The target is a PTS EIIA type-4 domain-containing protein.

Target sequence: MRRLVIASHERMAEGVKNTLDFITNSSFSVYAVNAYTTQIPLENQLQSVFEEFETEDEIVILTDMLTGSVNQACIPYRNDHVFLMTGFNIPAALEILLYPQDKKLSEKELLRIVETARAQLQLVVSTEELEDE

Starting minibinder: MRRHRSRRDQRRFQALYRWFLFRMRRARRSGDSEDVEHVRSQIRSALKALPDHYDPSERRALLRLLHEQ

Structure prediction before any mutation:
């Protein structure tokens, strides 16, 4: 099963999970880790989430910031079926969830998702990109 | 059996549909068949993963994106 784990300083992760659940009608496995909102250490929060997963699960971790303790805490979880992406946007998260469930995620495909998601982070100065052809 | 659609259900569908529409138009403009297939594969995934969330017209709209050039 594919699992998305969103980890952030404060409650950003919860908001992103709620947005994704709304758009997808809660049809996918999405977990939120709200670091520094309780007395529970971040490492213990992550351990508790990962204890729910099966060995064959594909895991993508989305962290809020490249430079920070949340991302640093997630790095040791990386392996051949656990991937880490940072500085994400909603398009990146959606593309991961909607990547065909019968295909295996790979670094190649996730790098492609990064590129298409980065293209959707834009300053809106005109509607030229939304023009009909 | 079809469920009655709420305004919330309509907003959910429109967010997803408009996102796919934008991406499909962009992929077609690129001229790269791999970009088009990337979007198609995700539309198929949405149809498979969300089978009970669309009324017949919403489902037809997604299918049109999937099959039209």

All structures and effects described here are computed predictions, and none has been checked by experiment.

Problem: The starting minibinder is the first template, and its L16, in helix 1, rests against target I23. What does swapping L to Y at position 16 do?

Solution: Predicted binding is greatly reduced, and the template stays. The design cannot be placed on the target with confidence, so its contacts are unknown. Tyrosine may be too bulky or polar for this hydrophobic spot.

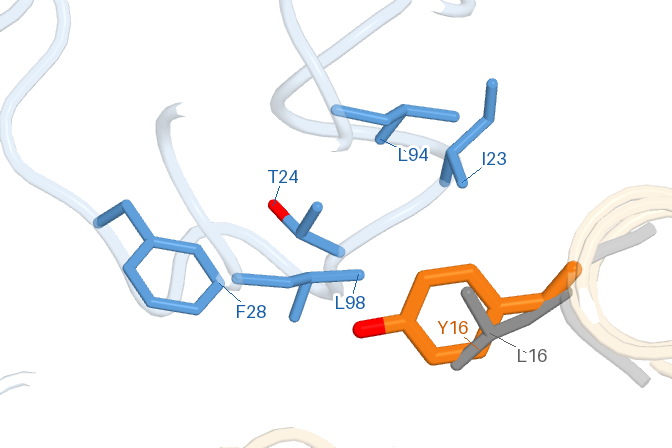
L to Y at position 16 near target I23, L94 and L98, with the old side chain gray, the new one orange and target residues blue. Dashes in these pictures mark polar contacts in a single prediction; the text follows the consensus of the predictions, so the two can differ.

Problem: In helix 1, binder F22 grazes target Q120, and binder R23 forms a salt bridge with target E95. What follows from F to Y at position 22 with R to H at position 23?

Solution: The design is a poorer predicted binder and is dropped. No reliable pose emerges. A short, mostly neutral histidine might fail to keep the salt bridge, but the two swaps cannot be separated here.

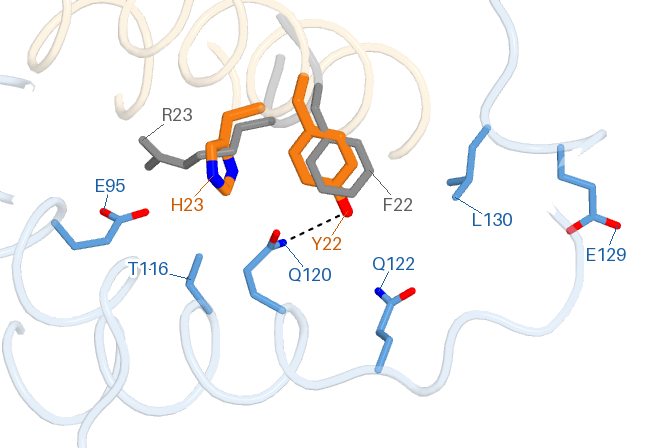
F to Y at position 22 and R to H at position 23, near target E95, T116 and Q120.

Problem: In helix 2, binder Q42 lies against target E95 and L98, while binder S45 touches that leucine and hydrogen bonds to its backbone. How do Q to L at position 42 and S to T at position 45 fare?

Solution: Predicted affinity increases, and this design becomes the template. Binder L42 keeps the same partners, while T45 retains the hydrogen bond and also reaches target F28. Binder D32 gains a salt bridge with target R112. More nonpolar surface around target L98 probably helps, though neither swap can be credited alone.

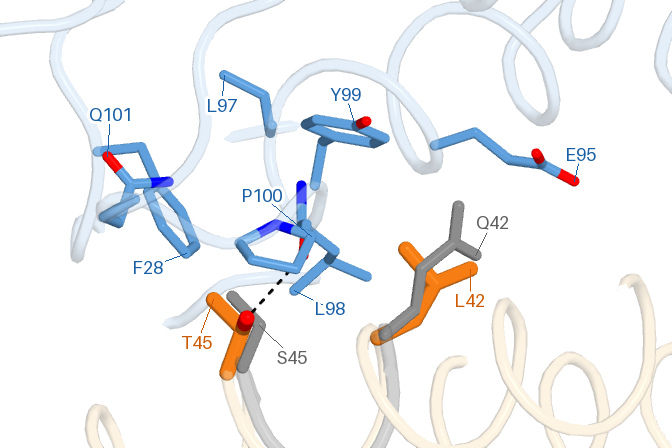
Q to L at position 42 and S to T at position 45, near target F28, E95 and L98.

Problem: Binder R59, in helix 3, has no stable contact with the target. Does R to I at position 59 matter?

Solution: Predicted binding is essentially unchanged, so the template stays. Isoleucine makes no stable contact either. Elsewhere, binder H53 gains a hydrogen bond to target N25, while two salt bridges to target R112 disappear.

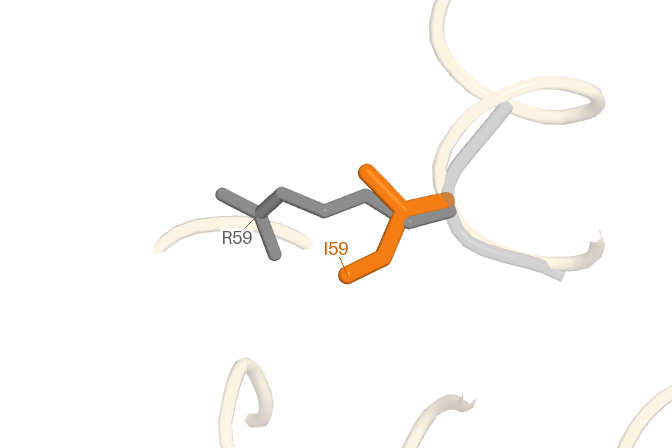
R to I at position 59, with no target residue close enough to draw.

Problem: Binder R12, in helix 1, lies across target F22, I23 and N25 and hydrogen bonds to the backbone of target F22. In helix 2, binder E34 pairs with target R112, and binder S41 touches target P100. What comes of R to M at position 12, E to W at position 34 and S to Y at position 41?

Solution: The predicted effect is strongly negative, and none is kept. Binder M12 keeps the packing without the hydrogen bond, W34 meets target E109 and R112, and Y41 meets target P100 and K103. Binder positions 34 and 35 both lose their salt bridges. The missing polar bonds are a plausible cause, but the blame cannot be divided.

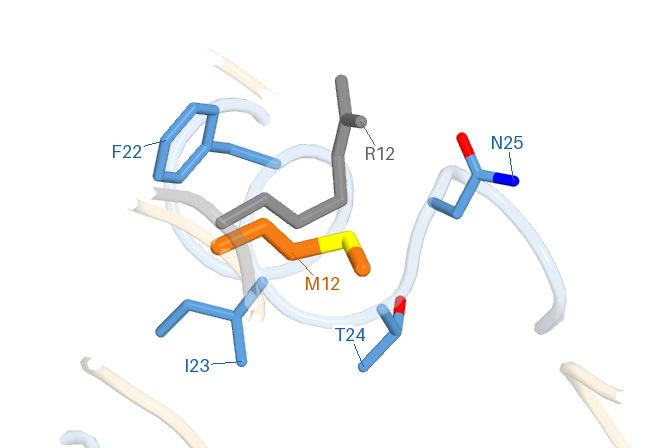
R to M at position 12, near target F22, I23 and N25.

Problem: Binder Q14 sits in helix 1 without a lasting target contact. What does Q to M at position 14 do?

Solution: Predicted affinity stays about level, and the template is retained. Methionine also finds no partner, which likely explains the indifference.

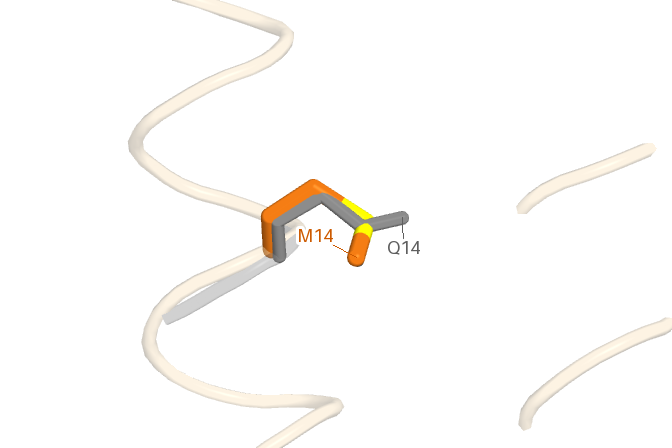
Q to M at position 14, with no target residue close enough to draw.

Problem: Binder R12 spans target F22, I23 and N25, bonding to the backbone of the first. What happens with R to K at position 12 alone?

Solution: Predicted binding is reduced, so arginine stays. Lysine touches target F22 and hydrogen bonds to target N25, but loses the backbone bond and the contact with target I23. Positive charge alone seems insufficient, and arginine's broad, flat tip probably matters.

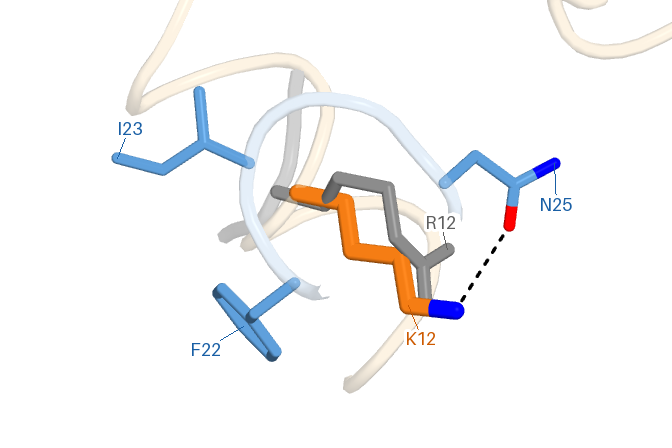
R to K at position 12, near target F22, I23 and N25.

Problem: Binder E34 forms a salt bridge with target R112, and binder L42 sits against target E95 and L98. How does a design with E to D at position 34 and L to S at position 42 compare?

Solution: It is a much poorer predicted binder and is set aside. Binder D34 has no stable partner, while S42 touches target L98 and bonds to its backbone but leaves target E95. Either the lost salt bridge or the smaller nonpolar surface could be responsible.

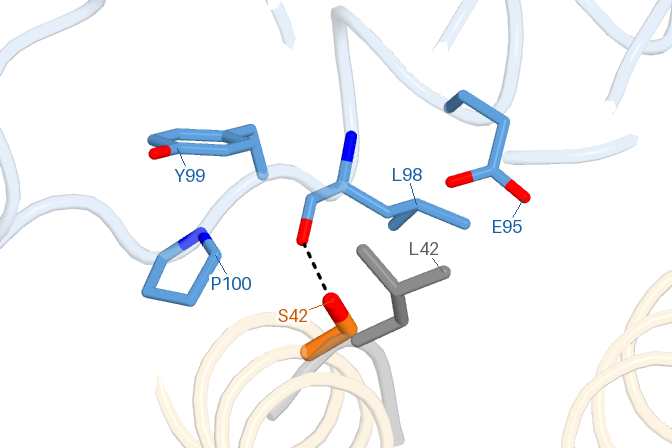
L to S at position 42, near target E95, L98, Y99 and P100.

Problem: Binder W19, in helix 1, covers target P91, L94 and E95 and hydrogen bonds to target Q120. What is the effect of W to H at position 19?

Solution: Predicted binding is improved, making this the new template. Histidine keeps all three packing partners and hydrogen bonds to target E95 instead. Binder L16, R23 and H38 gain packing with target L94, E95 and R112, respectively, suggesting that the smaller ring lets its neighbours settle closer.

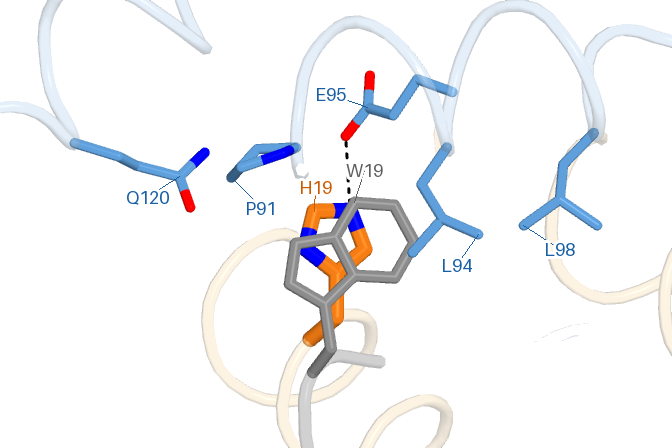
W to H at position 19, near target P91, L94, E95 and Q120.

Problem: Binder R25 and R29, in helix 1, lack stable target contacts, whereas binder T45 touches target F28 and L98 and bonds to the latter's backbone. What about R to H at position 25, R to N at position 29 and T to G at position 45?

Solution: Predicted affinity decreases, and the template stands. Binder H25 and N29 remain unengaged, and G45 only brushes target L98 and P100. Losing threonine's packing and hydrogen bond is a likely cause, though that swap is not isolated.

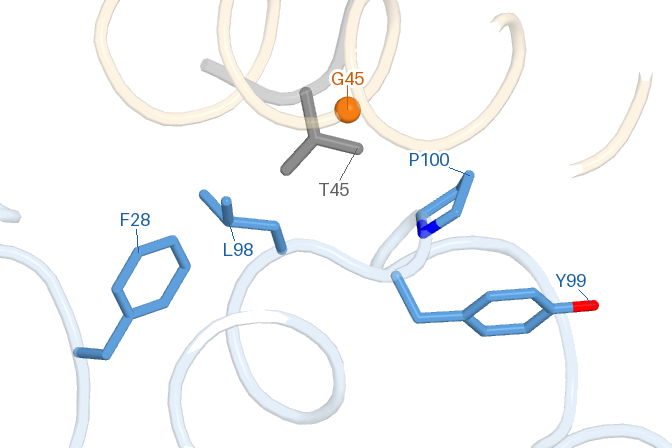
T to G at position 45, near target F28, L98 and P100.

Problem: Binder H38, in helix 2, hydrogen bonds to target E95 and touches target Y99, R112 and I113. Binder T45 engages target F28 and L98. What results from H to E at position 38 with T to Y at position 45?

Solution: Predicted affinity decreases sharply, and both swaps are discarded. Binder E38 pairs with target R112 but loses the bond to target E95 and sits near the negative target E109. Binder Y45 spreads to target P100 and Q101 but loses the backbone bond. Charge repulsion and lost hydrogen bonds may outweigh the added contacts.

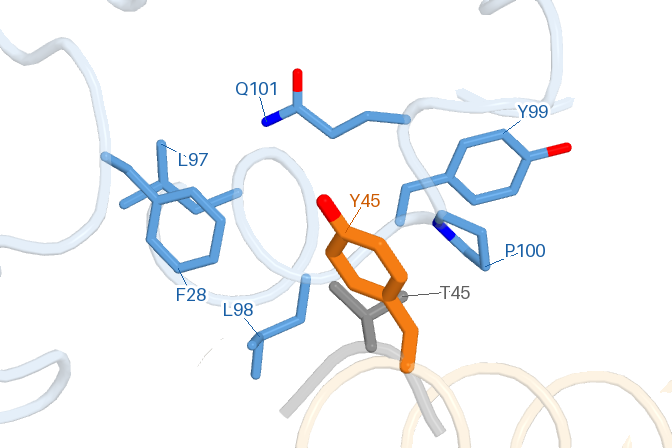
T to Y at position 45, near target F28, L98, P100 and Q101.

Problem: In the current template, binder E34 forms salt bridges with target K108 and R112. What does E to D at position 34 do by itself?

Solution: The predicted effect is roughly neutral, and glutamate stays. The shorter aspartate hardly reaches target R112, so these bridges appear dispensable. This points to serine at position 42 as the problem in the earlier pair, although the template has since changed.

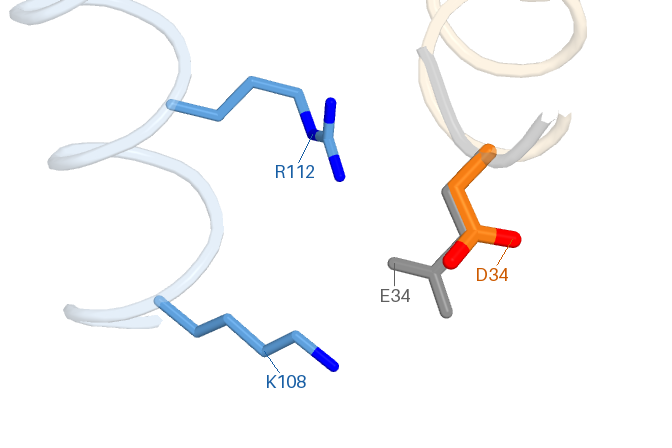
E to D at position 34, near target K108 and R112.

Problem: Binder R23 lies along target E95 and T116, forming a salt bridge with the glutamate. How does R to M at position 23 fare?

Solution: Predicted binding is much reduced, so arginine is retained. Methionine still touches target E95 but cannot pair with its charge, and binder H19 loses its hydrogen bond to the same residue. A covered carboxylate deprived of polar partners is probably costly.

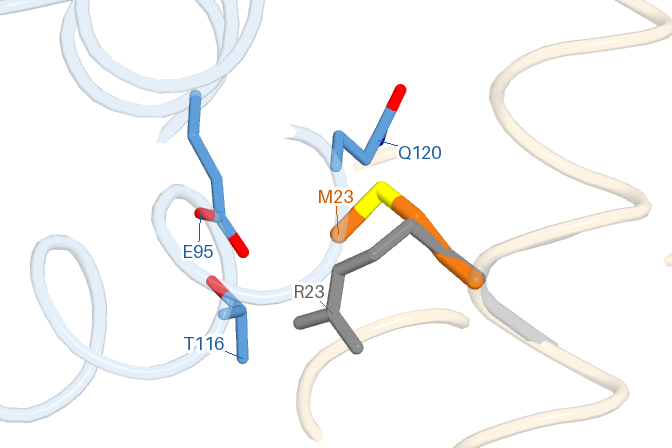
R to M at position 23, near target E95, T116 and Q120.

Problem: Binder H4 lies in a loop with no stable target contact, binder F22 touches target Q120, and binder S41 touches target P100. What follows from H to P at position 4, F to Y at position 22 and S to G at position 41?

Solution: The design is a better predicted binder and becomes the template. Binder P4 is unengaged, Y22 still meets target Q120, and G41 only skims target L98 and P100. Binder D35 gains packing against target R112. These contacts neither explain the gain clearly nor single out a swap.

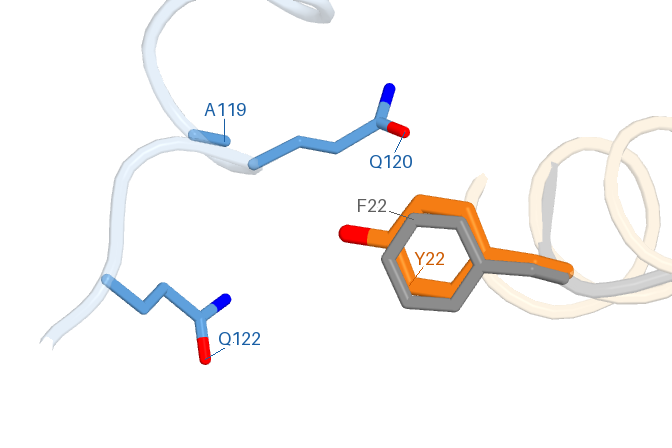
F to Y at position 22, near target A119, Q120 and Q122.

Problem: Binder R29, late in helix 1, has no consistent target partner. Does R to T at position 29 make a difference?

Solution: Predicted binding is about unchanged, and the swap is not adopted. Threonine is likewise unengaged, so this position probably contributes little.

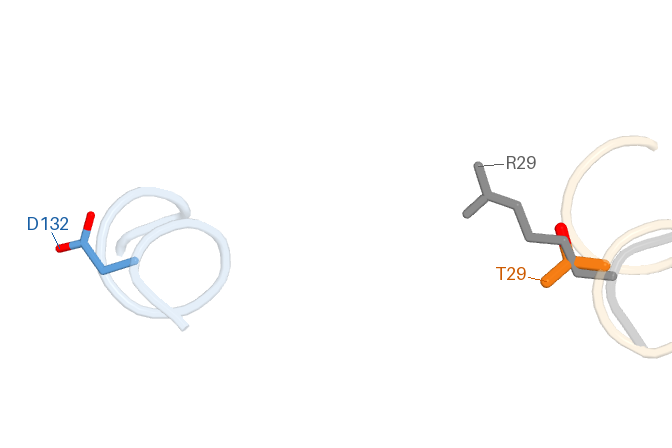
R to T at position 29, near target D132.

Problem: Binder S6, in the loop before helix 1, makes no lasting target contact. What does S to T at position 6 bring?

Solution: Predicted affinity is much the same, and the template stays. Threonine makes no lasting contact either, so its extra methyl group presumably has nothing on the target to rest against.

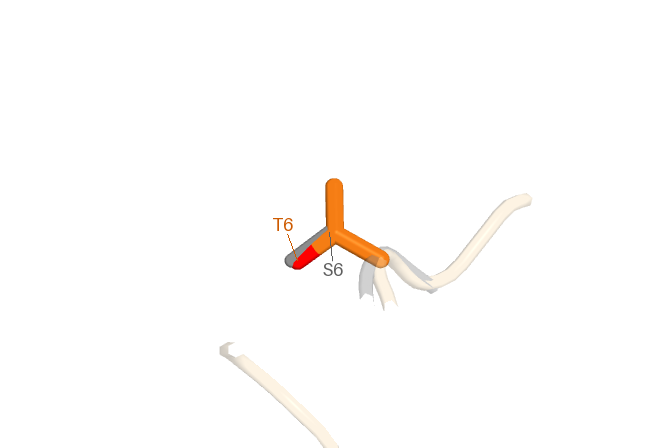
S to T at position 6, with no target residue close enough to draw.

Problem: Binder R12 engages target F22, I23 and N25, binder R25 has no stable partner, and binder G41 grazes target L98 and P100. What comes of R to H at position 12, R to M at position 25 and G to S at position 41?

Solution: The predicted effect is large and negative, and none is kept. Binder H12 touches target F22, shifts the backbone bond to target I23 and loses target N25. Binder M25 is unengaged, and S41 regains target P100. Losing arginine is a plausible cause, given the lysine result, but the other swaps may contribute.

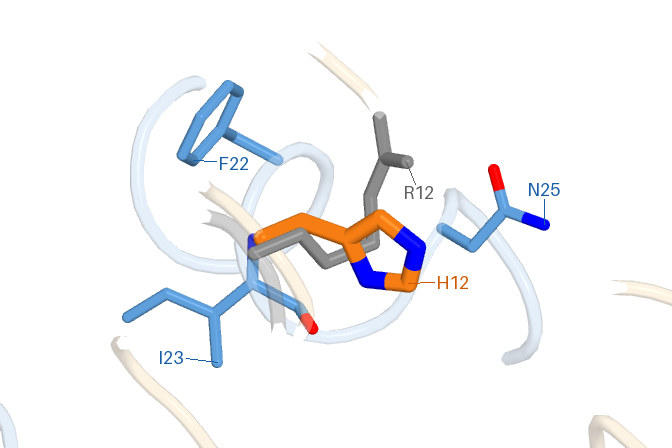
R to H at position 12, near target F22, I23 and N25.

The best design overall is a far better predicted binder than the start. It carries H to P at position 4, W to H at position 19, F to Y at position 22, S to G at position 41, Q to L at position 42 and S to T at position 45.

Final sequence: MRRPRSRRDQRRFQALYRHFLYRMRRARRSGDSEDVEHVRGLIRTALKALPDHYDPSERRALLRLLHEQ

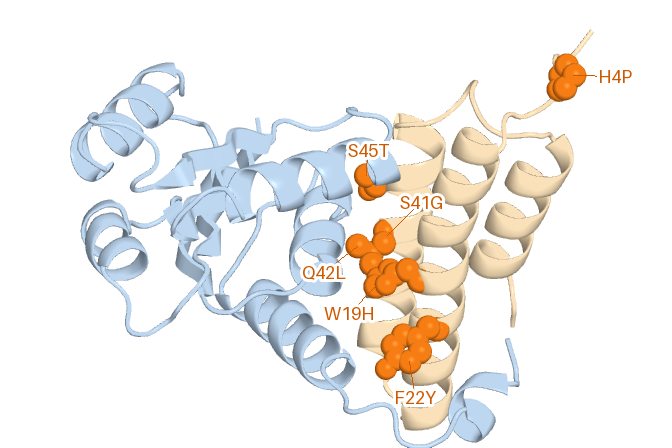
The final complex, with the target pale blue, the binder pale orange and side chains that differ from the start as orange spheres.

The predictions favor a binder that surrounds target E95 with polar partners: arginine at position 23 for a salt bridge, and histidine at position 19 and probably 38 for hydrogen bonds. They also favor arginine at position 12, lying across target F22, I23 and N25. Hydrophobic target I23, F28, L94 and L98 seem best served by moderately sized side chains, namely leucine at binder positions 16 and 42 and threonine at 45, which also bonds to the target backbone. Binder P4, Y22 and G41 are supported only as a group.

The predictions argue against replacing either key arginine or putting tyrosine at position 16. Less certainly, they disfavor serine at 42, glutamate at 38, and glycine or tyrosine at 45. Shortening the acid at binder position 34 makes little predicted difference, as do the single swaps at the unengaged positions 6, 14, 29 and 59.